# Nanobody substitutions against ribosomal protein L7ae

The target was the 50S ribosomal protein L7ae from Bacillota.

Target sequence: MVSELKNGIKVIGLKQSQRAVADGRAKKAFVAKDAEKRVTENFLKLCAEQGVEIELVETMRELGEACEIEVSAAVAVALTEQALTGERPIK

Starting nanobody, numbered sequentially along the chain: EVQLVESGGGLVQPGGSLTLSCAASGFTVSTRQMAWYRQAPGKKRELVAFIISSGVAIYMDSVKGRFTISRDNAKNSVYLQMNSLRAEDTAVYYCAANELGESRLSWGQGTLVTVSS

Structure prediction before any mutation:
């Protein structure tokens, strides 16, 4: 749900999102349907390979608005338990 | 216990068709992102296609237009319909499911597809 982007810790943009997914920090990835396939195809592959859940968002404008930024976004990632030193159980 | 069991592999001629099945237990396939991967001899395992929980299917360019991923909630199964098979499609095919709340995959044991004359 895009609400996860509004209320949570997130990264925005292809480069930061790729890094978060590769580092195991991604809870869920959001990809705009109207983004160029060339821009997003490798990111989708990375998400699937890392077991990160993907949600499609209709437009880059909608994704940018969900991230509370004044620009469009092709990709964003909601982070799980982002600590500077790695993941710990939160319970 | 999550289990994934692939079946339907075999020997097929170039240009032929084959349907792979993945029977799931321990979870409901419609709640997960499900994927097919393959590993050819001497190569790294690669993504083929996946279906996100909403039901949207996404395909890698190498198989787009030839392969179709689908799911059947009544049988708790995922399928890969492979048409217009080529020699380069020869591989062990694996079914995979996303672990909820984690960046991890659960894997089946694989089913071998051989495309040869």

All structures and binding outcomes described here came from computer prediction, and none was measured.

## CDR1 and CDR3 along the target backbone

The first step paired Q33K in the binder's CDR1 with L105R in CDR3. Q33 had hydrogen-bonded to the backbone of target V52 and I54 and rested against I54, while L105 lay on target G51. Computed binding went down sharply, and the start remained the running best. No reliable pose emerged, so the loss could not be traced to either substitution.

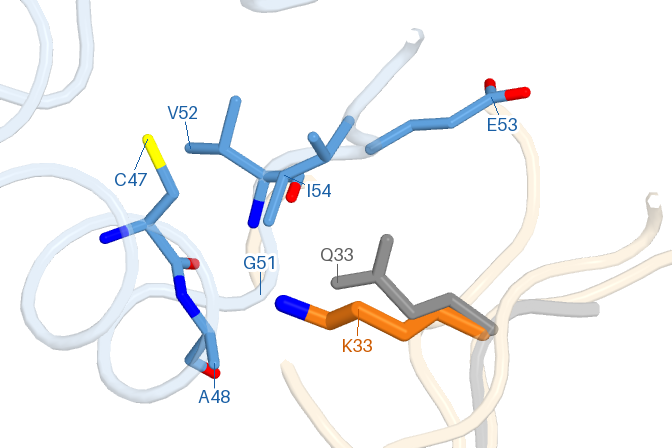
Q33K overlaid on the earlier pose, with the old side chain gray, the new one orange, and target residues including V52 and I54 blue. These views use one predicted model apiece and draw its polar contacts as dashes; the discussion ignores those that don't recur across predictions.

S103G removed a CDR3 hydroxyl that had bonded to the backbone of target A26. Computed binding stayed about level, and serine was retained. The glycine backbone bonded to target K91 instead, perhaps offsetting the lost interaction.

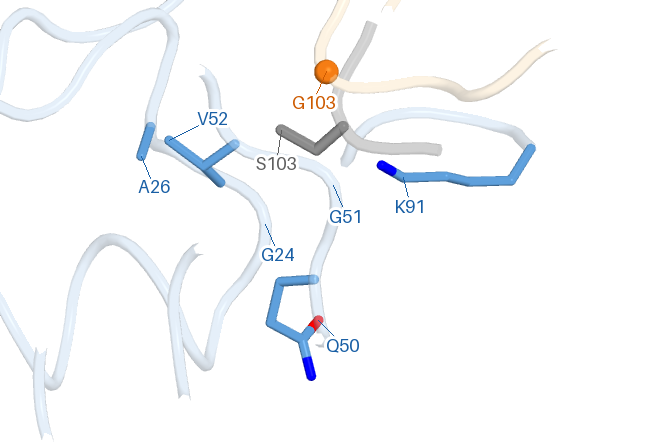
S103G near target A26 and K91.

Next, S103N and L105Q together replaced the serine bonded to target A26 and the leucine against target G51. The pair was computed to be favorable and became the running best. N103 preserved the A26 bond, while Q105 stayed against G51 and added a hydrogen bond to the backbone of target A48. Amides can both donate and accept hydrogen bonds, which plausibly suited this exposed backbone, though this step did not separate their contributions.

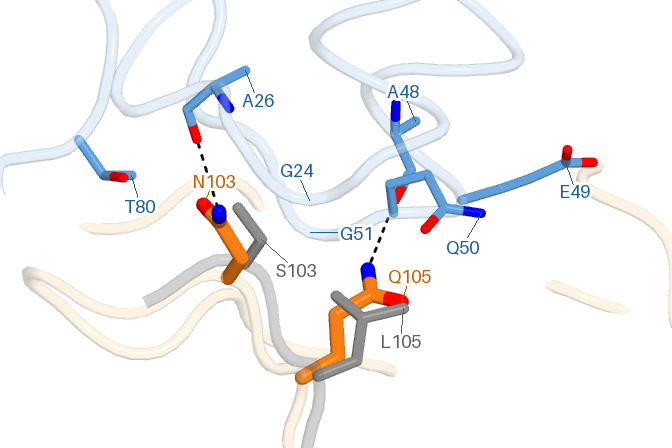
S103N and L105Q with target A26, A48 and G51.

I52W and N103F introduced aromatic rings. In CDR2, I52 had touched target I54 and L56, while N103 held the bond to target A26. A large drop in computed binding followed, and neither was kept. The variant could not be placed with confidence; either ring might have crowded the interface.

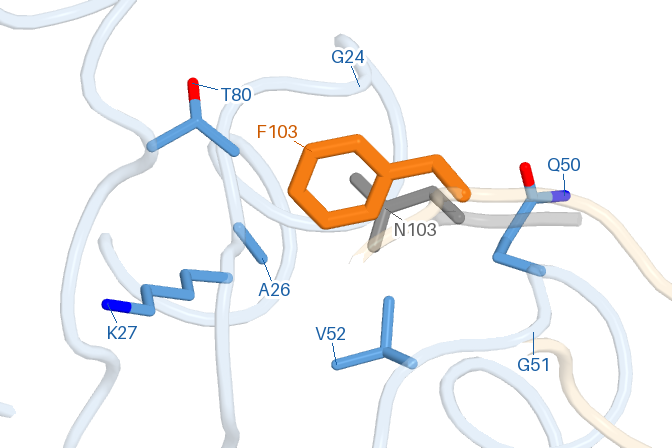
N103F overlaid on the earlier pose, near target G24, A26 and V52.

N103S exchanged the asparagine bonded to target A26 for the original serine, leaving Q105 in place. This was computed to be unfavorable, so asparagine stayed. Serine only grazed the target loops around A26 and G51, and binder F50 lost contact with target L44. Asparagine therefore mattered in its own right, probably because it reached farther toward the backbone.

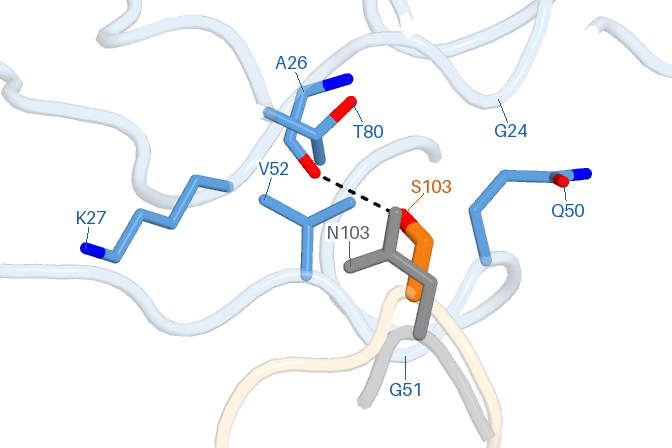
N103S among target G24, A26, G51 and V52.

## CDR2 and the hydrophobic patch

I58F changed a CDR2 residue that leaned on L44 in a target helix. Computed binding went up, and F58 joined the running best. The ring still met L44, and the new contacts appeared in CDR3: N103 bonded to the backbone of target V21 and touched G24, while binder R104 formed a backbone-to-backbone hydrogen bond with target Q50. The larger side chain may have settled the nanobody in a position that suited CDR3.

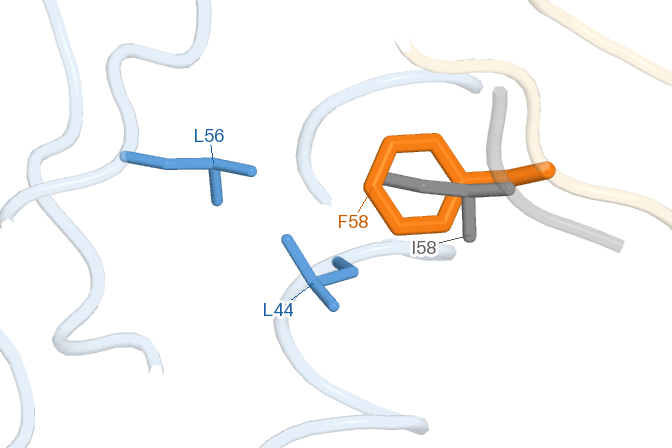
I58F beside target L44 and L56.

## Around target G51 and E53

Q105P put proline in place of the glutamine lying against target G51. It was computed to be strongly unfavorable and was dropped. Proline made no consistent target contact, the pose moved, and the CDR3 contacts that had accompanied F58 disappeared. Proline restricts the backbone and lacks an amide hydrogen, so it probably distorted the loop.

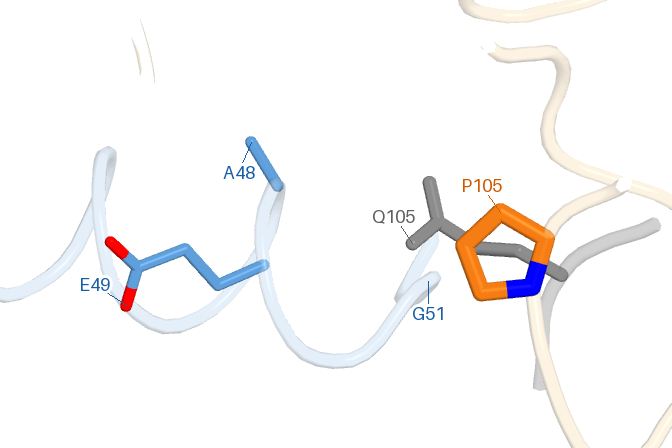
Q105P near target A48, E49 and G51.

N98A shortened another CDR3 side chain that touched target G51. Here computed binding went up, and A98 was carried forward. Alanine kept the G51 contact, binder Q33 and L100 now pressed against target E53, and N103 gained a bond to the backbone of target R25. A compact nonpolar residue may have let the surrounding loops fit more closely.

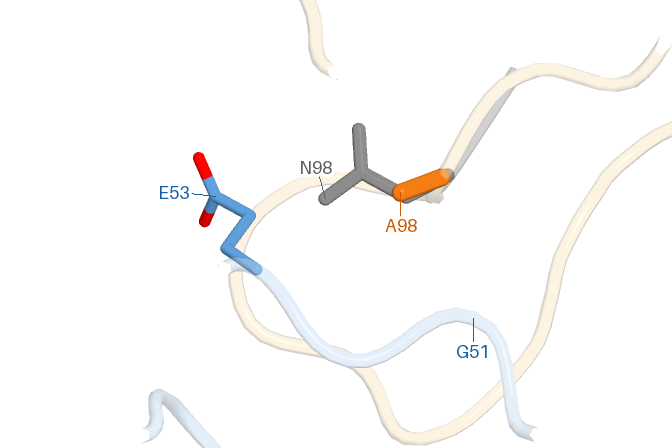
N98A with target G51 and E53.

A98V then enlarged that alanine, still resting on target G51. The change was computed to be about neutral, and the running best kept alanine. Valine also met G51. Binder F58 reached target L56 and Q105 bonded to the backbone of target A48, but N103 lost contacts with target V21, A26 and V52. Gains and losses apparently cancelled.

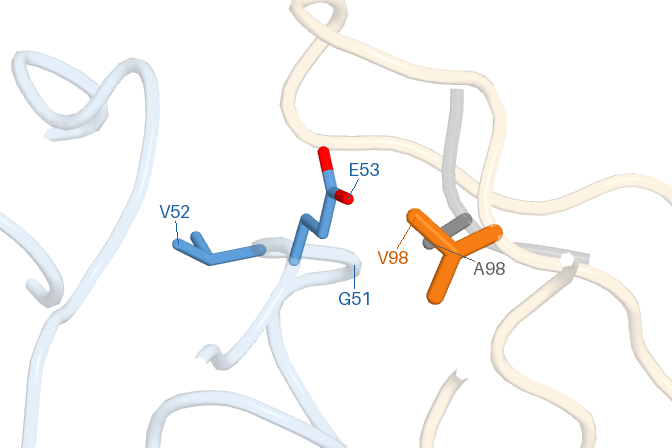
A98V beside target G51, V52 and E53.

In CDR1, Q33Y replaced the glutamine that bonded to the backbone of target V52 and I54 and lay against E53 and I54. Computed binding fell steeply, so Q33 remained. There was no dependable pose to inspect, but a rigid, bulky ring probably could not reproduce the hydrogen bonds of a slender amide.

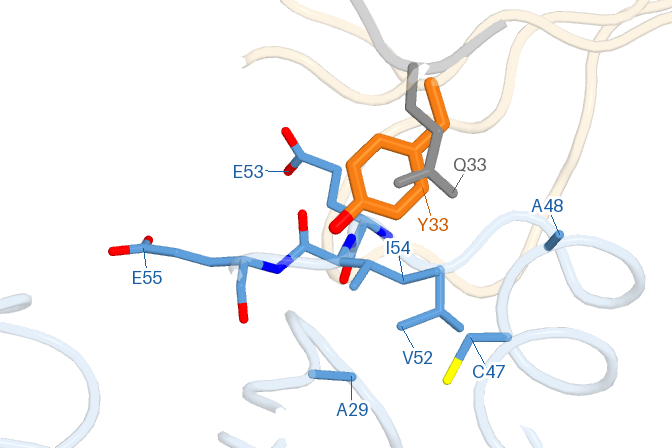
Q33Y overlaid on the earlier pose, near target V52, E53 and I54.

L100H altered the CDR3 leucine that touched target E53. Computed binding was essentially unchanged, and leucine stayed. Histidine maintained the contact and added a hydrogen bond to E53. Such a bond can merely replace bonds to water, which may explain why it brought no clear gain.

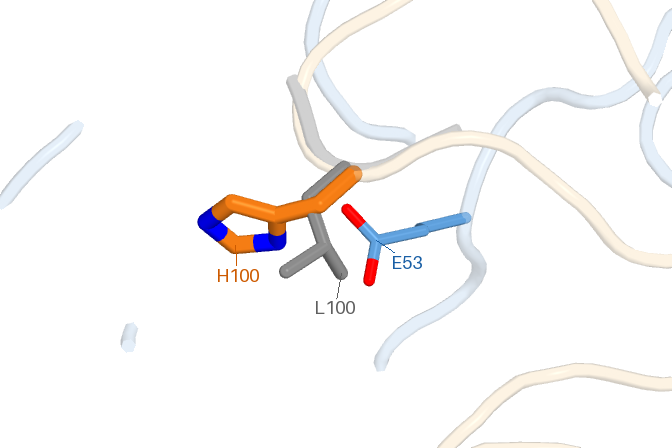
L100H next to target E53.

## CDR3 across the target loops

L100P and N103G came together. L100 had touched target E53, while N103 bonded to the backbone of target V21, R25 and A26 and nestled against G24, A26 and V52. The combination was computed to be unfavorable and was set aside. Both new residues made only glancing contact. Losing the asparagine's bonds was a likely cost, although proline may also have contributed.

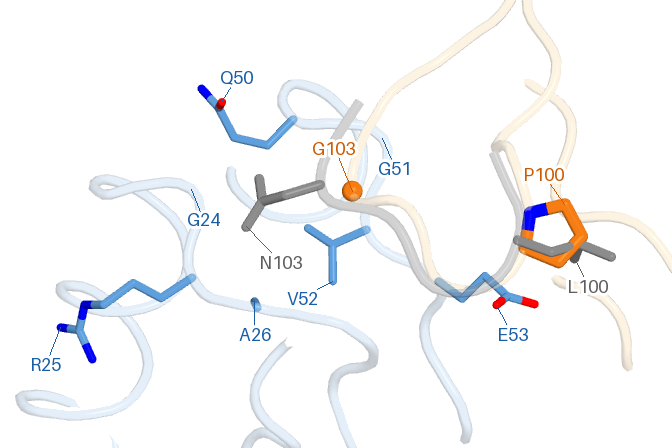
L100P and N103G with target R25, A26 and E53.

The following step combined N103G with Q105R, removing the same asparagine along with a glutamine that bonded to the backbone of target E49 and touched G51. Computed binding went far down, leaving the running best unchanged. Arginine kept the glutamine's contacts, but glycine only brushed the target. Binder Q33 and L100 lost their packing against target E53, and R104 lost its bond to target Q50. Framework D61 gained a salt bridge with target K45 but also approached the like-charged E41. The disturbance seemed to spread across the interface, and neither substitution could be blamed alone.

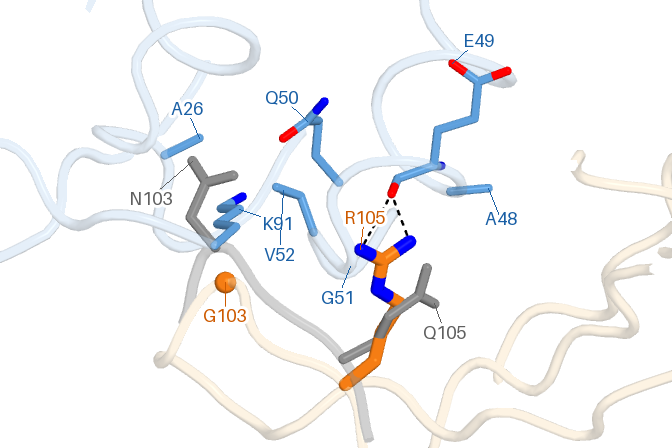
N103G and Q105R near target A26, E49, Q50 and G51.

A98P replaced the alanine on target G51 with proline. This was computed to be highly unfavorable, and alanine was retained. Proline still touched G51, binder Q105 gained a bond to the backbone of target A48, and N103 lost contact with target V52. These modest changes did not explain so large a loss; backbone strain was one possibility.

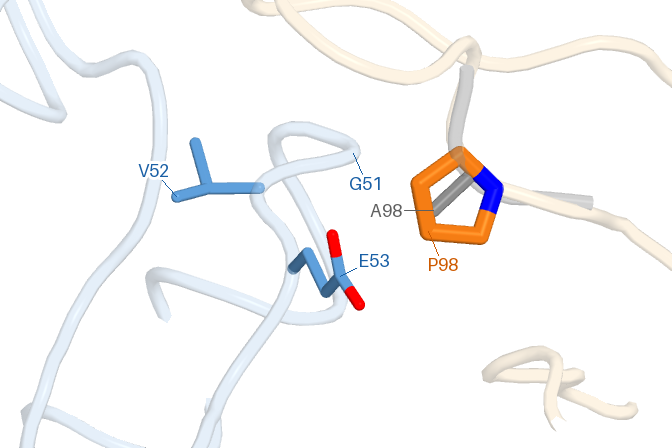
A98P beside target G51, V52 and E53.

## The target helix and neighboring strand

Q33W was paired with R104L. Q33 had bonded to the backbone of target V52 and I54, and the main chain of R104 to that of target Q50 and G51. Computed binding dropped heavily, and both were discarded. No trustworthy pose was obtained. The earlier tyrosine result made the ring at position 33 a plausible cause, but an effect of R104L could not be excluded.

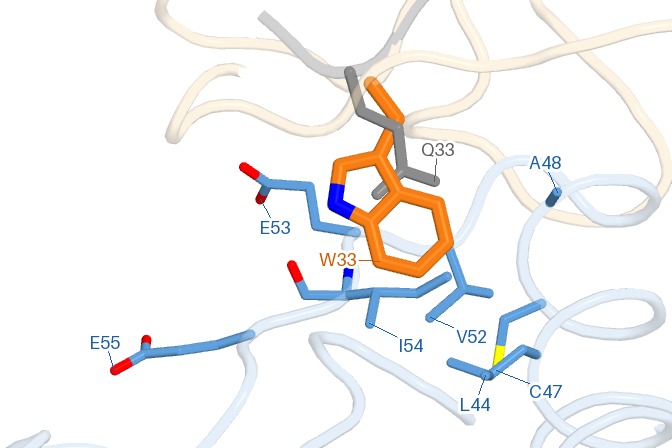
Q33W overlaid on the earlier pose, near target A48, V52 and I54.

F50D placed an acid in CDR2 where phenylalanine had covered target L44, A48 and I54. The substitution was computed to be very unfavorable, so F50 stayed. The prediction gave no convincing placement. Aspartate would likely have left this nonpolar patch poorly filled while burying a charge against it.

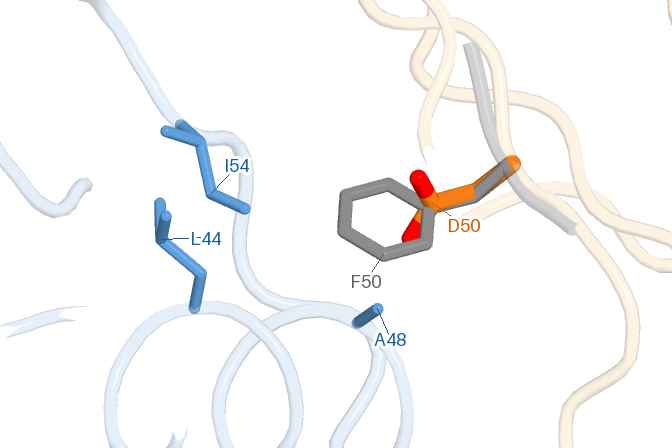
F50D overlaid on the earlier pose, with target L44, A48 and I54.

Q105K exchanged the glutamine contacting target E49 and G51 for lysine. Computed binding went down by a wide margin, and glutamine was kept. Lysine preserved those local contacts, yet binder Q33 and L100 no longer packed against target E53, N103 lost its bond to target R25, and D61 came near the like charge of target E41. The resemblance to the variant carrying N103G and Q105R suggested that a long, positive side chain here unsettled the wider interface.

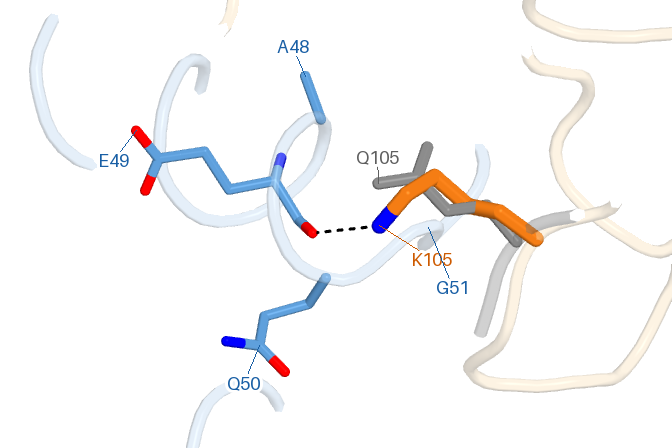
Q105K near target A48, E49 and G51.

## What the target wanted from a binder

The best design overall carried I58F, N98A, S103N and L105Q, and its computed binding was far above that of the start.

Final sequence: EVQLVESGGGLVQPGGSLTLSCAASGFTVSTRQMAWYRQAPGKKRELVAFIISSGVAFYMDSVKGRFTISRDNAKNSVYLQMNSLRAEDTAVYYCAAAELGENRQSWGQGTLVTVSS

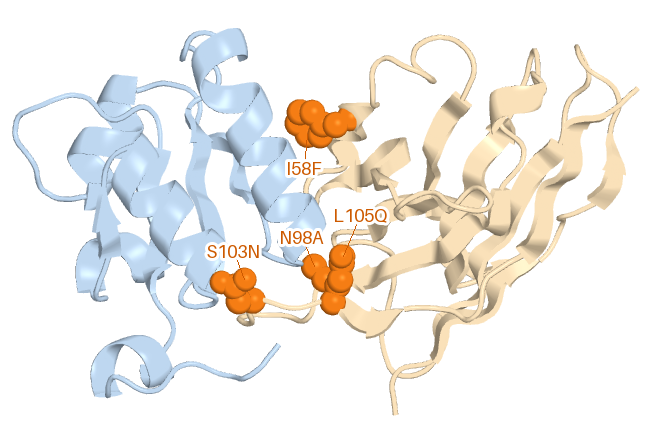
The final complex, with the target pale blue, the binder pale orange, and side chains that differ from the start as orange spheres.

The predictions favored neutral amides that could reach exposed target backbone: binder Q33 at target V52 and I54, N103 at target V21, R25 and A26, and Q105 at target E49. Single substitutions away from each lowered computed binding.

They also favored nonpolar CDR2 side chains over target L44, A48, I54 and L56, with phenylalanine at binder positions 50 and 58 and further contacts from I52 and V56. Position 98, facing target G51, was best served by a small nonpolar residue, alanine or valine, while position 100 accepted leucine or histidine about equally.

The predictions argued against bulky aromatics at binder position 33, an acid at 50, proline at 98 or 105, shortening N103, and a positive charge at 105. Preserving a residue's own contacts did not guarantee preserving computed binding, so each substitution had to be judged across the whole interface.